Scientist: The target is a head-tail adaptor protein from Leptospira, or possibly one domain of it, and the design is an 81-residue minibinder.

Target sequence: MVPFEILRPVYNVADSSLDEERSEHITIFAESWKPKTRIRNSDNGIAYTTIYAVILPNEDIRPTDLIKWPQGISKEDFAIRGRYLSILYFYPAPDANQNVHHIEIEG

Starting binder: SNNQLLIAQKGGDQFVAGDRDDKLVFAKIDPKGKLSLISKEEFAEALREFLREQGVKEKNVEKIVKLFREDPKKTIEFLEQ

How does the binder sit?

Colleague: All structures and binding effects here are computed, not measured. Four binder strands meet a target strand around Tyr89, Phe90 and Tyr91 and the nearby loops. Binder Leu6 and Ile29 rest on target Pro63, while binder Leu35 and Leu37 cover target Pro92 and Val100. Binder Arg20 forms a salt bridge with target Glu104. Each round mutates the best binder so far, the parent, and is compared with it.

Scientist: What does K23E do?

Colleague: It is strongly disfavored by the calculation. Lys23, on the binder's third strand, hydrogen-bonds through its backbone to target Tyr91, whereas the variant cannot be placed reliably on the target. Glutamate has the same backbone, so that bond alone doesn't explain the result. The charge reversal may be responsible.

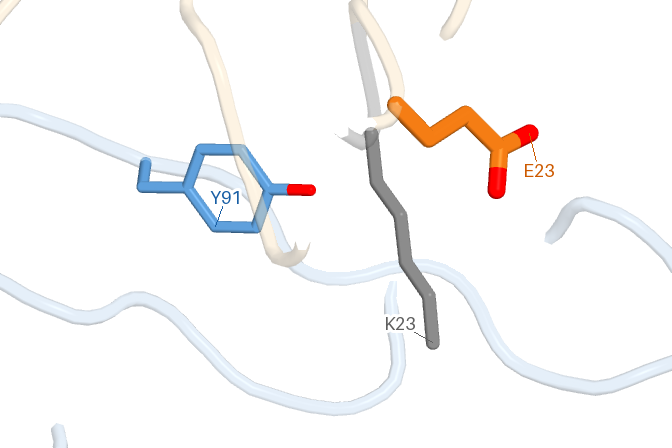
K23E is overlaid on the parent's pose near Tyr91, with the old side chain gray, the new one orange and target residues blue. Dashes in these pictures mark polar contacts in a single prediction; only those that persist from model to model count as bonds in the text.

Scientist: And G18S?

Colleague: That is predicted to bind much more tightly. Gly18, on the second strand, only grazes target Tyr91. Serine packs against that ring and hydrogen-bonds to the backbone of target Phe90, so a small polar group seems to suit the space. The binder's first strand also rearranges, with Asn3, Leu5 and Ile7 gaining contacts as Asn2 and Gln4 lose theirs. G18S becomes the parent.

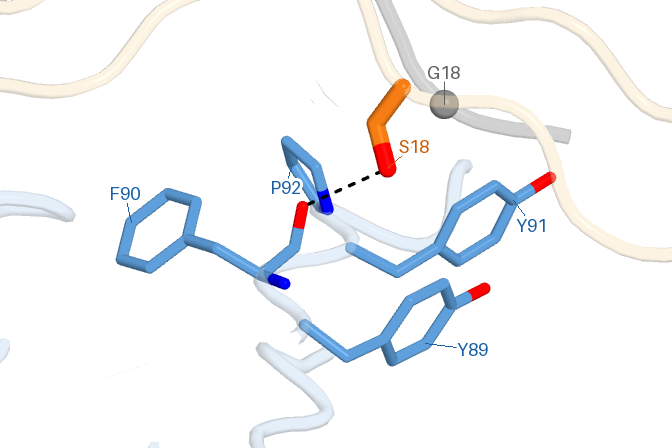
G18S is shown with target Tyr89, Phe90, Tyr91 and Pro92.

Scientist: How does L37Q fare?

Colleague: It underperforms in silico by a wide margin. Leu37, on the fourth strand, lies against target Pro94, Gln98, Asn99 and Val100. Glutamine keeps those contacts and adds a hydrogen bond to the target's Pro92 backbone, but this probably cannot repay the cost of burying an amide against proline and valine.

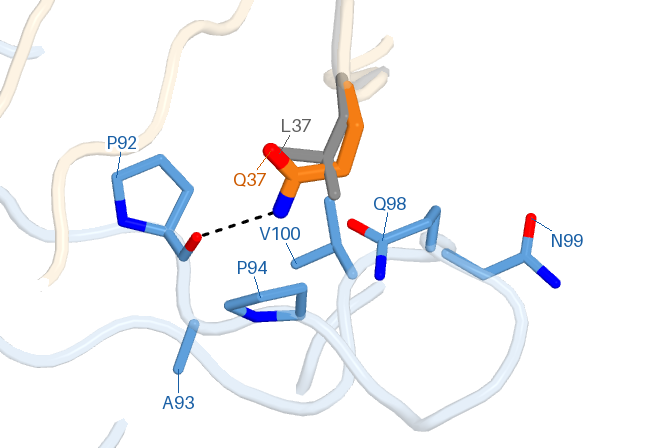
L37Q is shown with target Pro92, Pro94 and Gln98 through Val100.

Scientist: What about K32L?

Colleague: The mutation is computed to be unfavorable. Lysine and leucine alike only brush target Asp60 and Arg62 from this binder loop, so local contacts offer no explanation. The first strand shifts back toward its starting arrangement, though that needn't be the cause.

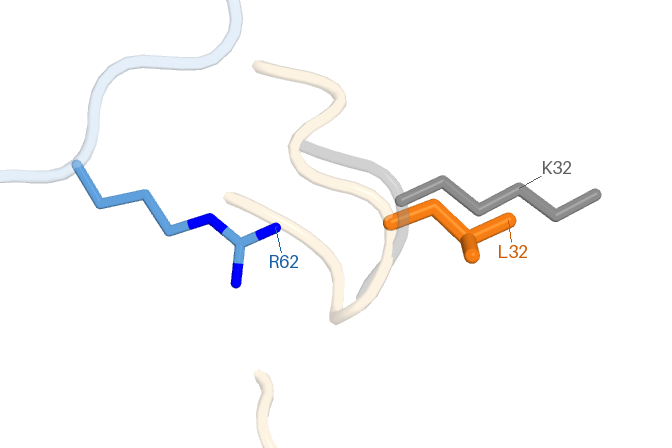
K32L is shown with target Arg62.

Scientist: Suppose S18N and D19Q go in together?

Colleague: The pair is predicted to bind more weakly. Asn18 keeps serine's contacts with target Phe90 and Tyr91, and also packs against and hydrogen-bonds to target Tyr89. Next door, Gln19 loses aspartate's faint contact with both tyrosines. Extra contacts are no guarantee of improvement, and neither mutation can be blamed individually. The parent keeps Ser18 and Asp19.

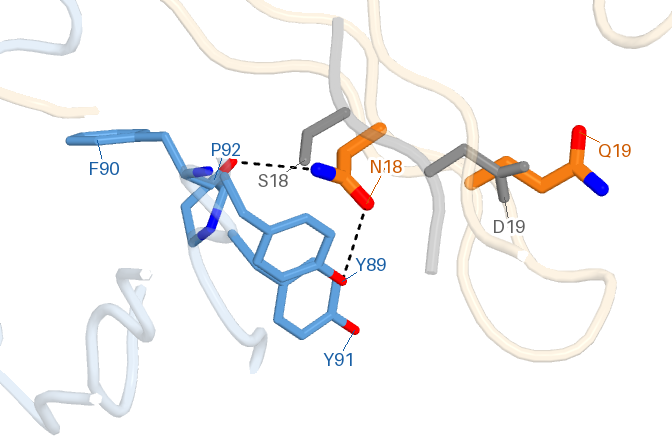
S18N and D19Q are shown with target Tyr89 through Pro92.

Scientist: What happens with L37Y?

Colleague: The calculation disfavors it. Tyrosine retains leucine's contacts, adds packing on target Pro92, and hydrogen-bonds to the backbone of target Pro92 and Ala93. Perhaps its large, flat ring fits this surface less comfortably than branched leucine.

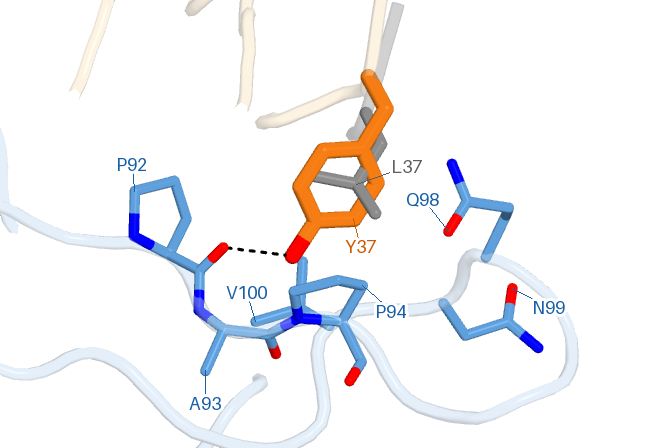
L37Y is shown with target Pro92 through Pro94 and Gln98 through Val100.

Scientist: And R20V?

Colleague: It is predicted to bind far more weakly. Arg20, on the second strand, lies along target Tyr91 and pairs with target Glu104. Valine still touches the ring but cannot make the salt bridge, which suggests that a positive charge with enough reach matters here.

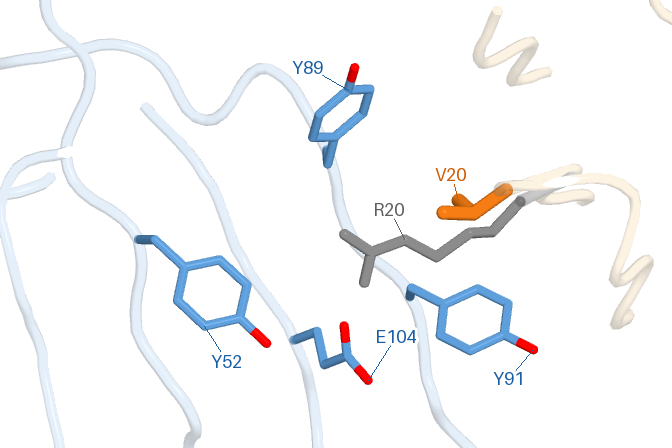
R20V is shown with target Tyr52, Tyr89, Tyr91 and Glu104.

Scientist: How does P31F compare?

Colleague: It is computed to be highly unfavorable. The backbone of Pro31, in a binder loop, hydrogen-bonds to target Arg62, which phenylalanine hardly reaches. Farther away, binder Ser18, Lys23 and Ala27 lose contacts with target Tyr91 or Pro92. Proline's rigidity may hold the loop in a shape that helps seat the strands.

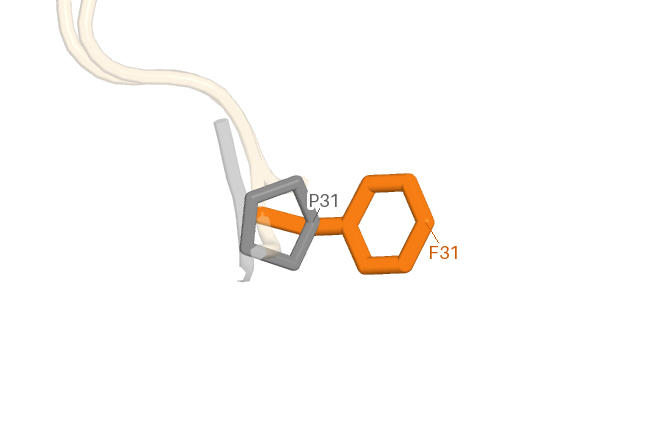
P31F is shown with no target residue close enough to be drawn.

Scientist: What does L37A give?

Colleague: A variant that greatly underperforms in silico. Leucine's packing across target Pro94 and Gln98 through Val100 dwindles to glancing contact with Gln98 and Val100. Alanine is nonpolar but apparently too short to cover the patch.

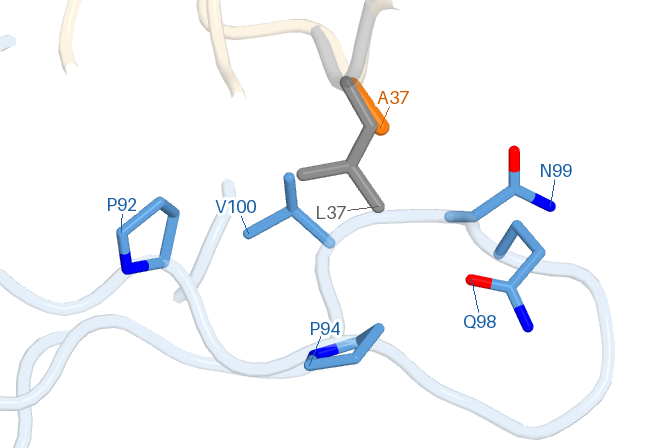
L37A is shown with target Pro92, Pro94 and Gln98 through Val100.

Scientist: And Q14I?

Colleague: Predicted binding is essentially unchanged. On the second strand, glutamine's hydrogen bond to target Thr64 gives way to isoleucine packing on target Arg62 and Pro63. The exchange looks about even, and the parent keeps Gln14.

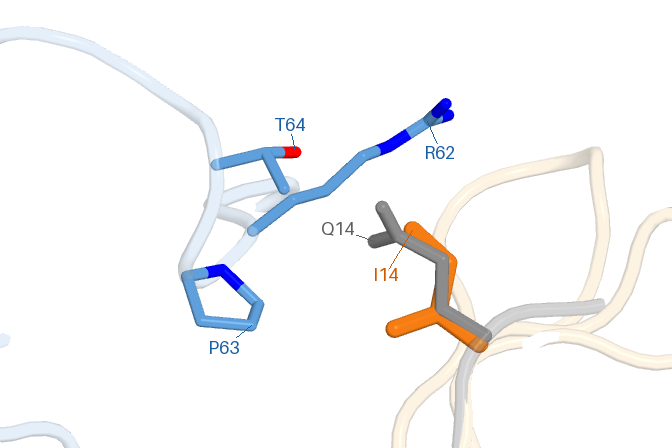
Q14I is shown with target Arg62, Pro63 and Thr64.

Scientist: What about S18M?

Colleague: The calculation strongly disfavors it. Methionine packs on target Tyr89 and Tyr91 but gives up serine's hydrogen bond to the target's Phe90 backbone. Both the lost bond and the added bulk could matter so close to the target strand.

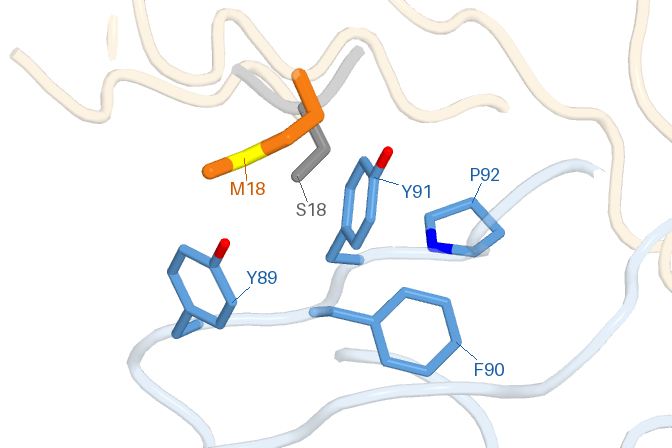
S18M is shown with target Tyr89 through Pro92.

Scientist: How do V16F and L37F do together?

Colleague: They underperform in silico. On the second strand, Val16 touches target Pro63, and phenylalanine extends that to target Phe90 and Pro92. Phe37 keeps leucine's contacts and also reaches target Pro92. The rings may crowd this area, but their effects can't be separated, and neither is kept.

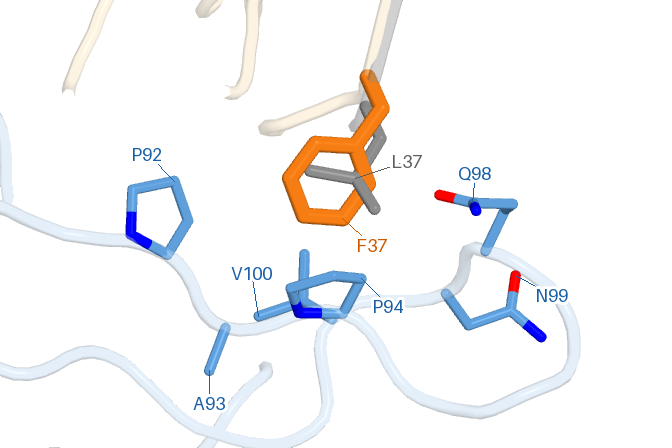
L37F is shown with target Pro92 through Pro94 and Gln98 through Val100.

Scientist: And N3A combined with R20V?

Colleague: This combination is predicted to bind more weakly. Near the binder's amino terminus, alanine loses Asn3's packing on target Tyr89. Val20 again touches target Tyr91 without bridging to Glu104. The setback is smaller than with R20V alone, a difference the contacts don't account for.

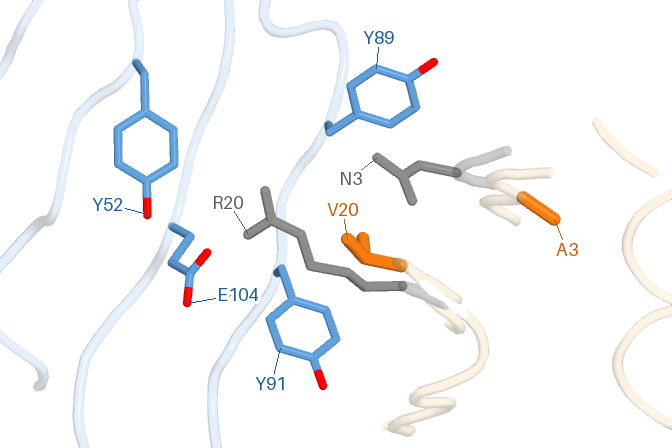
R20V and N3A are shown with target Tyr52, Tyr89, Tyr91 and Glu104.

Scientist: What does A27G do?

Colleague: It is computed to be very unfavorable. Ala27, on the third strand, rests its methyl group on target Pro92, while glycine makes no lasting contact. Glycine may also loosen the strand, since it allows the backbone much more freedom.

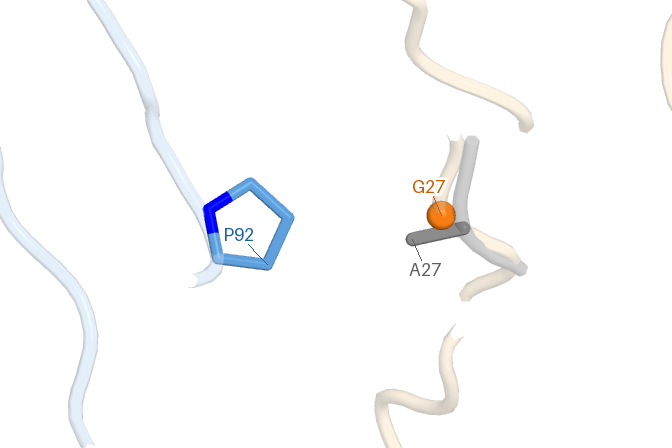
A27G is shown with target Pro92.

Scientist: What about A8S with R20K?

Colleague: The pair is favored by the calculation. Position 8, on the first strand, has no persistent target contact as alanine or serine. Lys20 preserves arginine's packing on target Tyr91 and its salt bridge to target Glu104, and adds packing against that glutamate. The first strand shifts too, with binder Gln4 engaging target Leu88 and Tyr89, though similar shifts accompany disfavored variants. Neither mutation is tested alone, so the credit belongs to the pair, and both enter the parent.

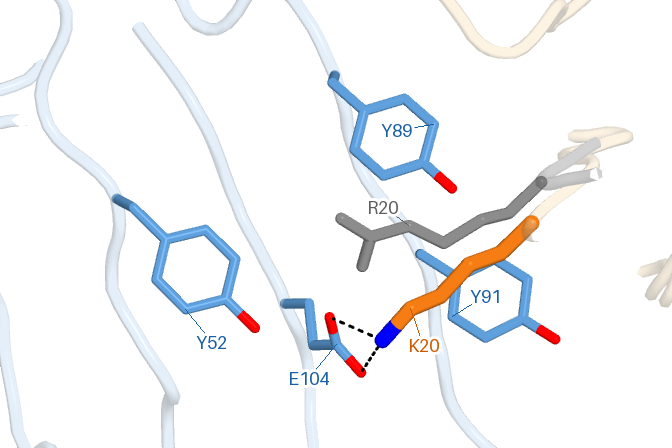
R20K is shown with target Tyr52, Tyr89, Tyr91 and Glu104.

Scientist: How does S18Q fare?

Colleague: Much weaker binding is predicted. Glutamine keeps serine's hydrogen bond to the target's Phe90 backbone and its packing on Tyr91, and reaches Tyr89 as well. However, binder Gln4 and Asp19 lose contacts with target Leu88 or Tyr89. Taken with glycine, asparagine and methionine, this suggests that position 18 needs both hydrogen bonding and small size.

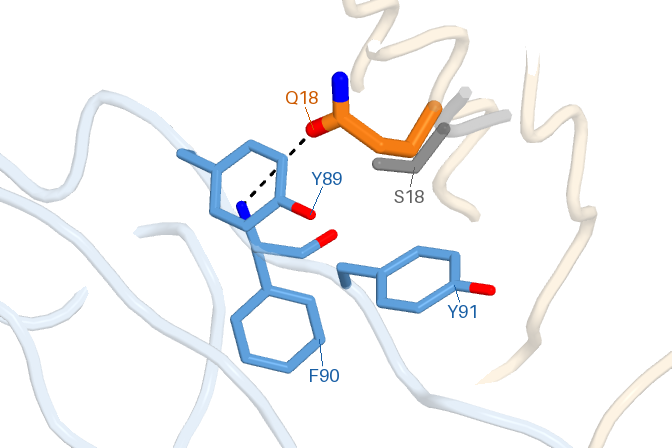
S18Q is shown with target Tyr89, Phe90 and Tyr91.

Scientist: And L37S?

Colleague: It is heavily disfavored by the calculation. In this parent, leucine covers target Pro92, Pro94 and Gln98 through Val100. Serine trades all that packing for a hydrogen bond to the target's Gln98 backbone, which seems poor compensation for uncovering a partly hydrophobic patch.

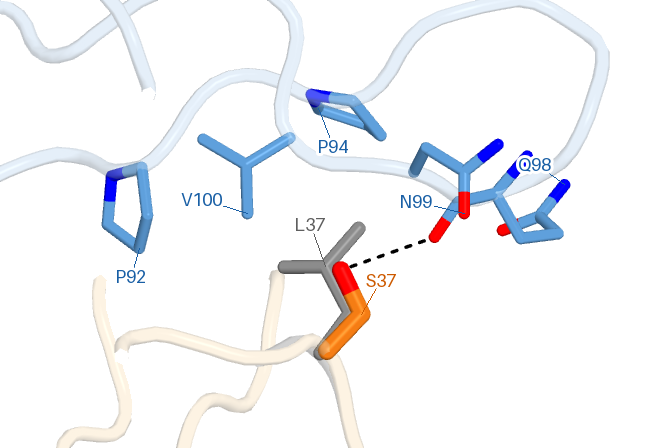
L37S is shown with target Pro92, Pro94 and Gln98 through Val100.

Scientist: What happens with Q4Y?

Colleague: It outperforms the parent in silico. Gln4, on the first strand, hydrogen-bonds to the backbone of target Leu88 and Phe90 and packs on Tyr89. Tyrosine instead bonds to the backbone of target Pro63 and Ile87 and packs on Pro63, Leu88, Tyr89 and Phe90. Binder Asn3 gains a backbone-to-backbone bond with target Leu88, while binder Gln14 and Asp19 lose their bonds to target Thr64 and Tyr89. The ring plausibly fills a nonpolar space between the target's loop and strand while its hydroxyl finds polar partners. Q4Y is kept.

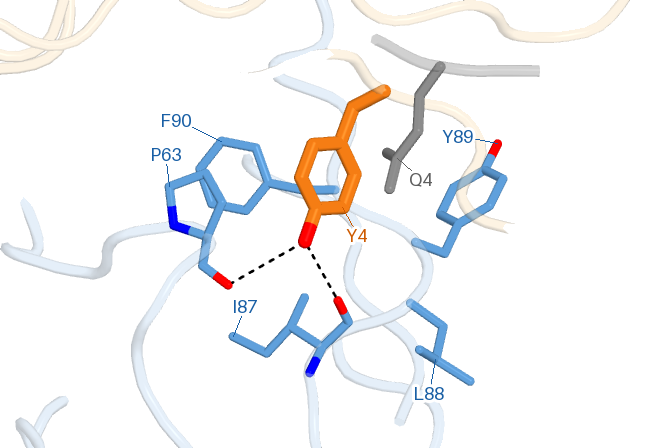
Q4Y is shown with target Pro63 and Ile87 through Phe90.

Scientist: Which design is best overall?

Colleague: The one carrying Q4Y, A8S, G18S and R20K. It is predicted to bind much more tightly than the starting design, and its interface is modelled with confidence.

Final binder: SNNYLLISQKGGDQFVASDKDDKLVFAKIDPKGKLSLISKEEFAEALREFLREQGVKEKNVEKIVKLFREDPKKTIEFLEQ

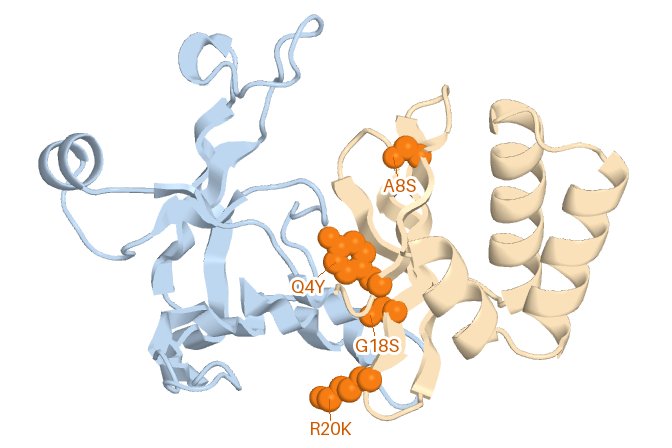
The final complex shows the target in pale blue, the binder in pale orange and the side chains that differ from the start as orange spheres.

Scientist: So what does this target want from a binder?

Colleague: The predictions favor close contact along the target's Leu88 to Pro92 stretch, supported on both sides. On the binder, that means tyrosine at 4 reaching toward target Pro63, a small hydrogen-bonding serine at 18 beside the target's Phe90 backbone, and a long, positive side chain at 20 for target Glu104. Position 37 does best with leucine, a medium-sized nonpolar cover for target Pro94 and Val100. Binder Leu6, Val25, Ile29 and Leu35 supply further packing, though they go untested, and position 14 accepts glutamine or isoleucine.

The predictions also favor keeping binder Lys23, Ala27, Pro31 and Lys32. They argue against bulk at 18, an uncharged valine at 20, and small, polar or aromatic replacements at 37, even where these add hydrogen bonds.